# Mutating a nanobody against a VbhA domain protein

The target is an antitoxin VbhA domain-containing protein from Cyanobacteriota.

Target sequence: MANEMSAAEQQELENLRQIVERAIADGVLTQAERDAIIAAMRADGKVTYEELALVRQLVSDKVATGELKAEG

Starting nanobody, numbered sequentially along the chain: EVKLVESGGGLVQPGGSLRLSCAASGFTLSNSDIGWYRQTPGKQRDLVADILLGFGILYGDSVKGRFTISRDNTKNTVYLQMNSLKPEDTAVYYCAAYRPGGYSETYWGQGTQVTVSS

Here is the predicted structure of the unmutated complex.
Amino acid sequence: MANEMSAAEQQELENLRQIVERAIADGVLTQAERDAIIAAMRADGKVTYEELALVRQLVSDKVATGELKAEG
Amino acid sequence: EVKLVESGGGLVQPGGSLRLSCAASGFTLSNSDIGWYRQTPGKQRDLVADILLGFGILYGDSVKGRFTISRDNTKNTVYLQMNSLKPEDTAVYYCAAYRPGGYSETYWGQGTQVTVSS
Repeated sequence: MANEMSAAEQQELENLRQIVERAIADGVLTQAERDAIIAAMRADGKVTYEELALVRQLVSDKVATGELKAEG
Repeated sequence: EVKLVESGGGLVQPGGSLRLSCAASGFTLSNSDIGWYRQTPGKQRDLVADILLGFGILYGDSVKGRFTISRDNTKNTVYLQMNSLKPEDTAVYYCAAYRPGGYSETYWGQGTQVTVSS
């Protein structure tokens, strides 16, 4: 099967992107912000591969380079 | 050479427990996302648990509260403790690592079969 996202899935992914981008905007990711992101990822009842890829792109890669600091 | 080797799978009765191990070589787990995914025939790989660099631990909804991921950086190994196993947990379990930075690729192990059946 091809990897396809429905319109609803695309909207959920964009909502997640906005939440994450706001959370990391000051270069620091707090525990409360991580909890909020996790809640948003689970809002549709599961965590998808696309959501994990987004978090890797916006969070993990930037922590590895030092661009983002994670509290905790 | 980057390598992930899973072990610990097998046949277990409902309600039982298993502990999976994934030994990494060719890179250091402390600078990677590392976790477990599972696949049943006809479905895509589902998240079981992943330790994301700088973010924390994510669990799949169906395993939350029953499975625990842990990492021993001195042994370059990640573990999955699976308790209260159910028939629907039957799947091939894969260890997967994502190395951010200059090697932004996902590496997968061969998989280990977990079968939960009476």

Nothing here is measured in a lab: every structure and outcome is a computed prediction.

## 1. L52->I and L53->E

In the starting nanobody, our first reference, CDR2 residue L52 rests against target L52 and V55. Binder L53 covers target V63 and A64, and its backbone hydrogen-bonds to S60.

Predicted binding by this mutant resembles that of the reference, so neither mutation is kept. Both new residues only graze the target, but added framework contacts, including a salt bridge from binder D46 to target K46, may compensate.

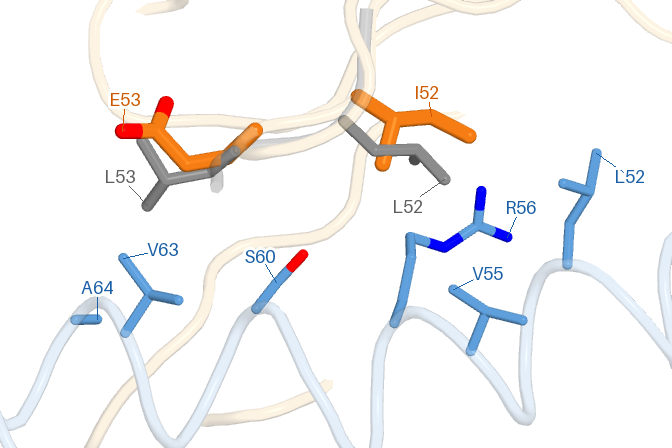
L52->I and L53->E near target L52, S60 and V63, with old side chains gray, new ones orange and target residues blue. Here and below, any dashes link polar atoms that lie close in one sampled model; the discussion ignores those that don't recur across predictions.

## 2. P100->Y

Binder P100, in CDR3, lies against target S60, D61 and A64.

I'd call this mutation neutral for predicted binding, and proline stays. Tyrosine meets the same residues. Elsewhere, new contacts with target Y49 may offset lost hydrogen bonds to R56 and S60.

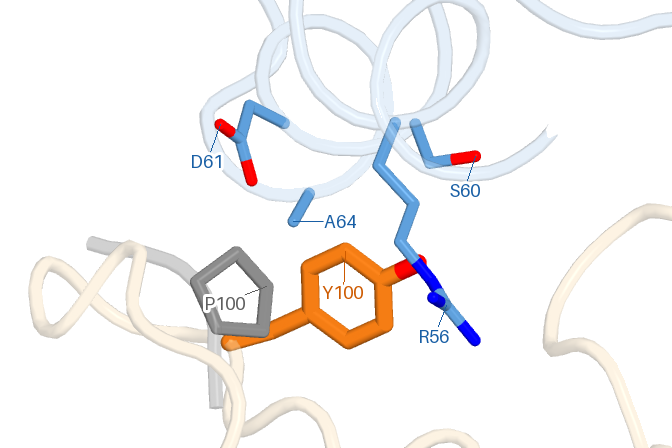
P100->Y beside target S60, D61 and A64.

## 3. D33->E and G102->S

Binder D33, in CDR1, forms a salt bridge with target R56 and a hydrogen bond with S60. G102, in CDR3, has no consistent partner.

In this mutant, predicted recognition of the target is better, and it becomes the reference. E33 keeps both interactions, S102 brushes target T65, and the backbone of binder G101 gains a hydrogen bond to target D61. The longer acid may reach R56 more comfortably, or serine may reshape CDR3; the pair shares the credit.

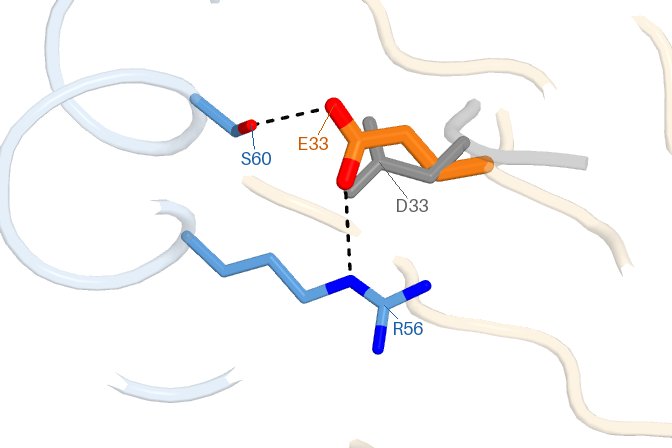
D33->E with target R56 and S60.

## 4. S102->P

The binder's new S102 sits just within reach of target T65.

The mutant is predicted to bind about as strongly as the reference, which stands. Proline also skims T65, suggesting that the serine hydroxyl contributes little.

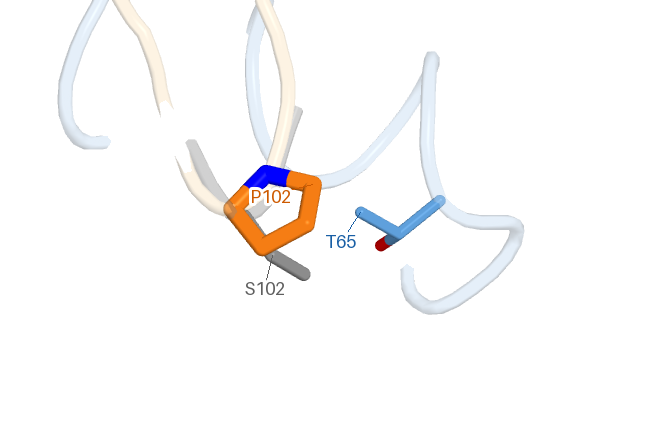
S102->P next to target T65.

## 5. L53->I

Binder L53 leans on V63 and A64 in a target helix.

Modelled binding is much like the reference's, and leucine remains. Isoleucine makes only glancing contact with target S60 and V63, so snug packing here appears dispensable.

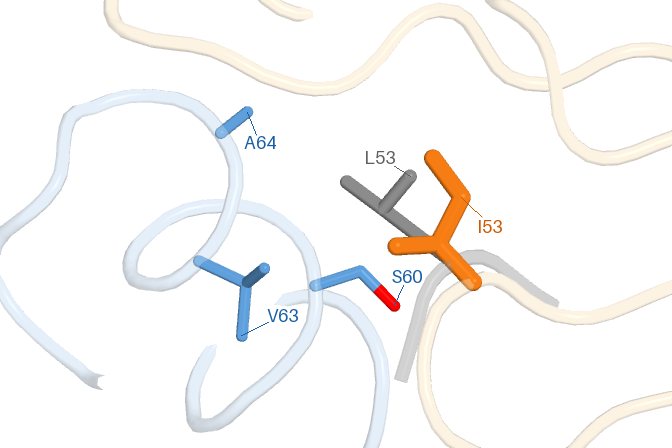
L53->I near target S60, V63 and A64.

## 6. S104->N

S104, in the binder's CDR3, makes faint contact with target D61.

I'd rate the mutation neutral in the prediction, and it is dropped. Asparagine brushes target Q57 instead, which fits a peripheral position.

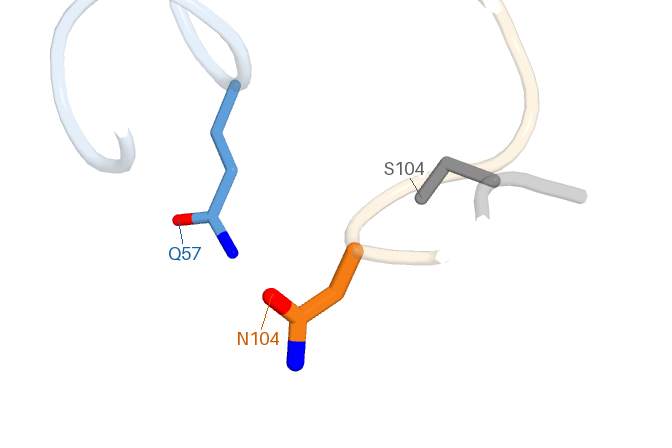
S104->N near target Q57, with the old binder overlaid on the new pose.

## 7. S102->T

This mutation adds a methyl group to binder S102, at the edge of target T65.

Predicted recognition is intact, and the reference is unchanged. Threonine hardly engages T65 either, and a new hydrogen bond from binder Q44 to target E50 brings no evident benefit.

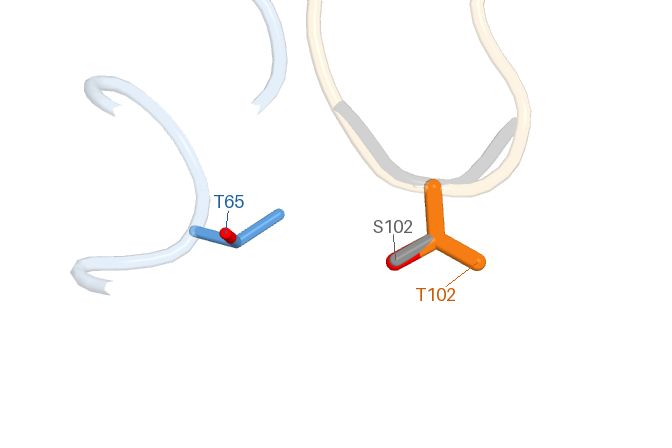
S102->T beside target T65.

## 8. Y98->H

Binder Y98, in CDR3, presses against target R56 and D61 and hydrogen-bonds to the latter.

In the model, the mutant seems to bind about as well as the reference, so tyrosine stays. Histidine preserves the R56 packing and the D61 hydrogen bond, so a smaller polar ring apparently suffices.

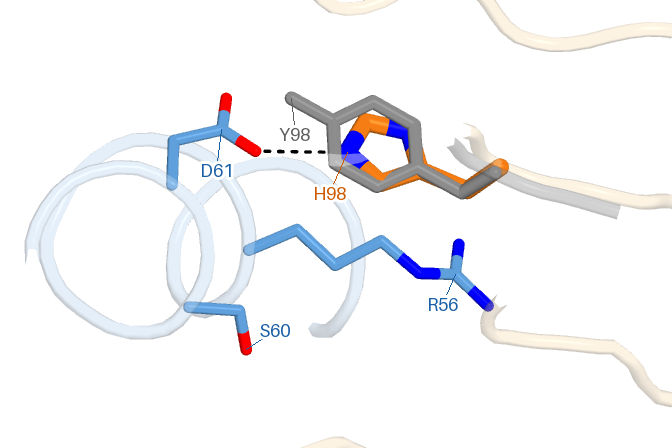
Y98->H with target R56, S60 and D61.

## 9. S102->L

Binder S102, with its light touch on target T65, becomes a larger, hydrophobic residue.

Computed binding matches the reference's, and serine is retained. Leucine does settle against T65, but that contact may be too peripheral to matter.

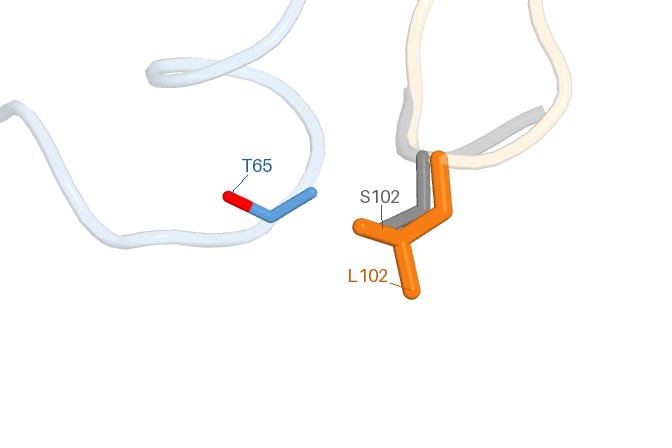
S102->L alongside target T65.

## 10. Y59->F

Binder Y59, in CDR2, hydrogen-bonds through its backbone to target R42.

I'd call this a draw for predicted binding, and it is not carried forward. Phenylalanine keeps the bond, as expected for an interaction that doesn't use the hydroxyl.

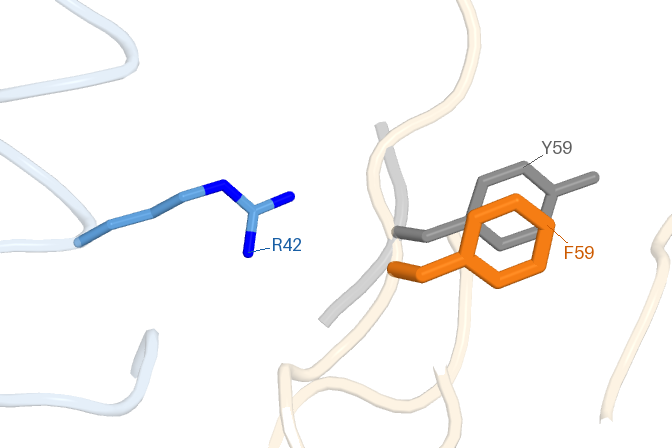
Y59->F near target R42.

## 11. T106->W

Binder T106, in CDR3, only just reaches target Y49.

Modelled recognition holds steady, and threonine stays. Tryptophan spreads across target Y49, A53 and R56, while binder L53 loses contact with target A64. More packing at one spot need not improve the whole interface.

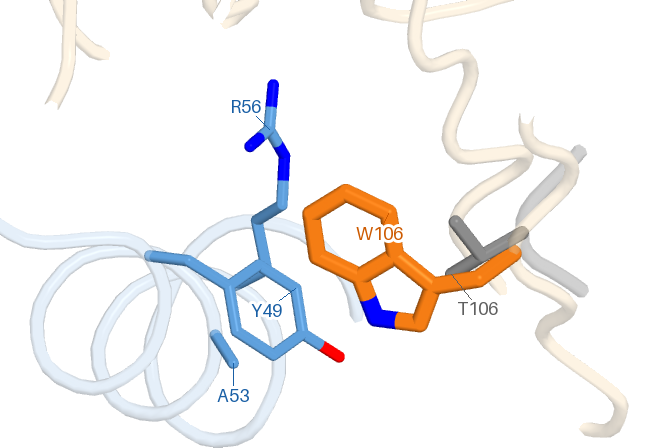
T106->W with target Y49, A53 and R56.

## 12. G54->V

Binder G54, in CDR2, has no side chain and scarcely meets target R34 and A70.

The mutant is predicted to bind more strongly than the reference and replaces it. Valine nestles against target R34 and V63, probably filling space that glycine leaves empty with nonpolar surface. Binder S104 also gains a hydrogen bond to target D61.

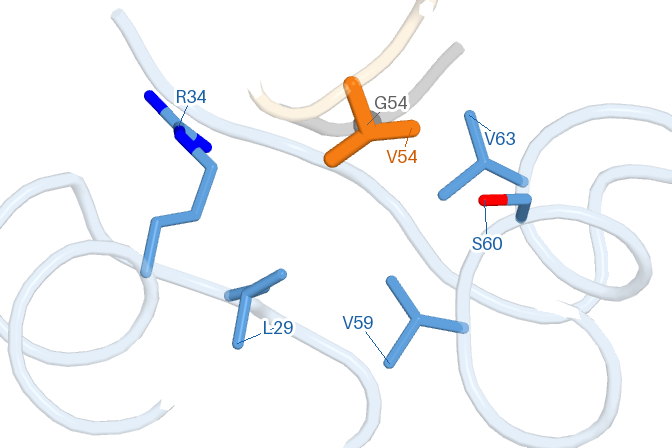
G54->V among target L29, R34, V59, S60 and V63.

## 13. F55->Q and P100->E

Binder F55, in CDR2, occupies a largely hydrophobic patch formed by target R34, I37, I38, V55 and V59. Binder P100 rests on target S60.

Predicted binding falls far behind the reference's, and both mutations are discarded. Q55 retains only R34, E100 grazes target A64, and hydrogen bonds from binder Y37 and G101 disappear. Losing the aromatic ring is the likelier cause, since position 100 tolerated tyrosine, but an acid near target D61 could also hurt. This mutant cannot separate the two.

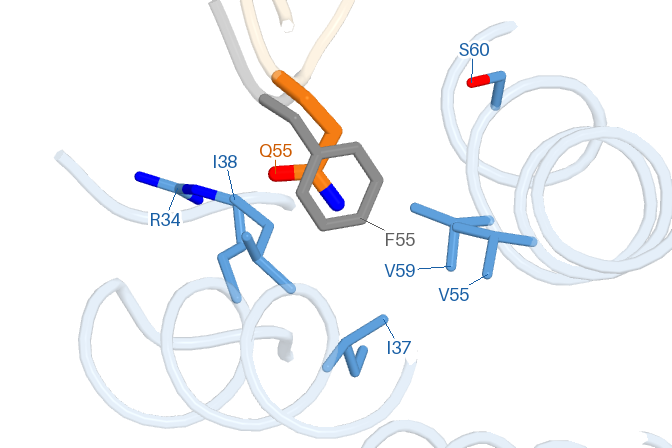
F55->Q among target R34, I37, I38, V55 and V59.

## 14. E33->N

Binder E33 pairs its charge with target R56 and hydrogen-bonds to S60.

I'd call this mutation a loser for predicted binding, so glutamate stays. Asparagine still touches R56 but makes neither polar interaction. Aspartate and glutamate each make both, which points to the value of an acid here.

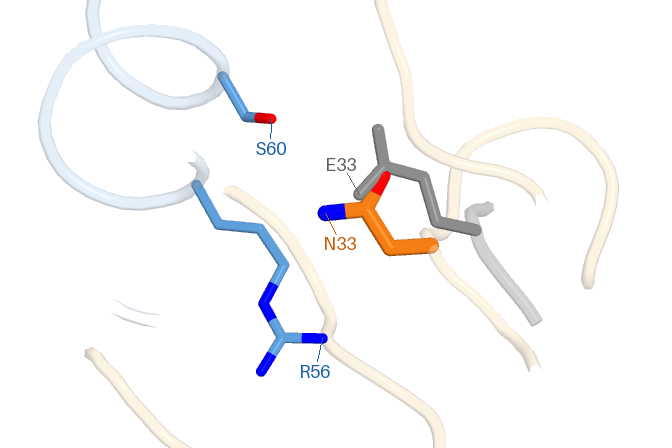
E33->N facing target R56 and S60.

## 15. G101->H

The backbone of binder G101 hydrogen-bonds to target D61.

Predicted recognition is about the same, and glycine remains. Histidine gives up that bond and lies against target A64, perhaps an even trade, although binder Y37 and S104 also lose hydrogen bonds.

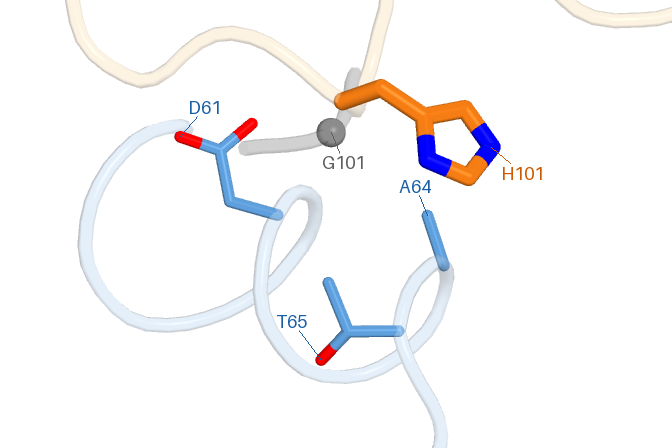
G101->H near target D61, A64 and T65.

## 16. S32->A

Binder S32, in CDR1, makes no lasting contact with the target.

In the model, the mutant binds more strongly than the reference and takes its place. Alanine has no stable partner either, and binder Y37 loses its hydrogen bond to target R56, so the contacts don't explain the gain.

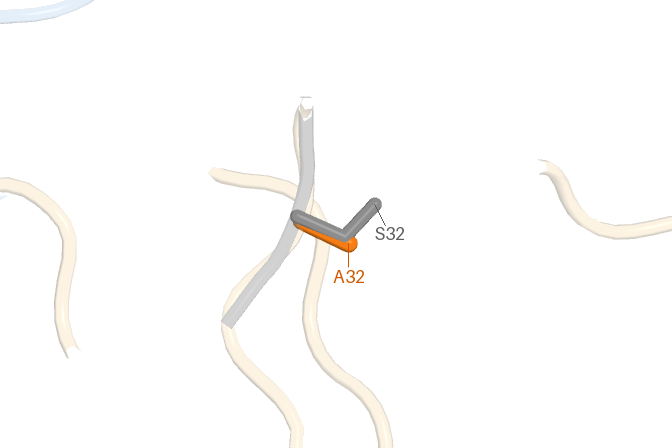
S32->A, with no target residue close enough to show.

## 17. N31->G

Neighboring binder residue N31 also lacks a regular partner on the target.

Predicted binding surpasses that of the reference, and the mutation is kept. Glycine adds no contact to account for this. It might let CDR1 adopt a more suitable shape, but that is conjecture.

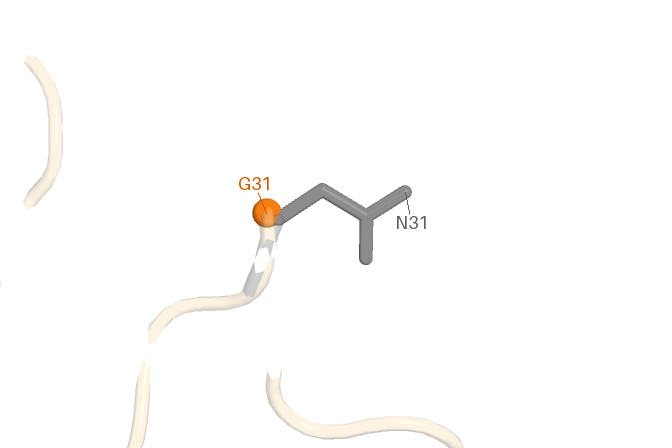
N31->G, with no target residue near enough to draw.

## What this target wants

The best design carries N31->G, S32->A, D33->E, G54->V and G102->S. It is predicted to bind far better than the start, with moderate confidence in the modelled interface.

Final sequence: EVKLVESGGGLVQPGGSLRLSCAASGFTLSGAEIGWYRQTPGKQRDLVADILLVFGILYGDSVKGRFTISRDNTKNTVYLQMNSLKPEDTAVYYCAAYRPGSYSETYWGQGTQVTVSS

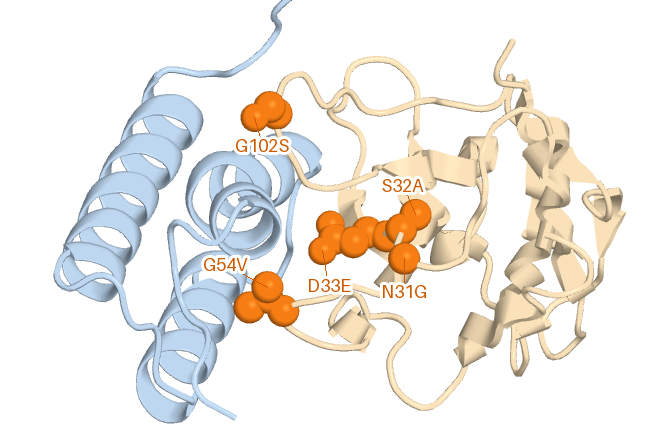
The final complex, with the target pale blue, the binder pale orange and mutated side chains as orange spheres.

The predictions favor a hydrophobic CDR2 against the target's helices: an aromatic F55 on target I37, I38, V55 and V59, and a compact V54 against target R34 and V63. They also favor acids around target R56, supplied by binder E33 and D50. In CDR3, a ring that can hydrogen-bond at position 98 suits target R56 and D61.

The framework, never mutated here, extends the interface. Binder R45 and L47 form backbone hydrogen bonds with target Y49 and V47, and binder D61 makes a salt bridge with target R42.

Small residues are favored at binder positions 31 and 32 despite lacking steady contacts, while extra bulk at 100, 101, 102 or 106 brings no predicted gain. The predictions argue against removing the charge at 33 and, with the caveat that it was only tried in a pair, against making 55 polar.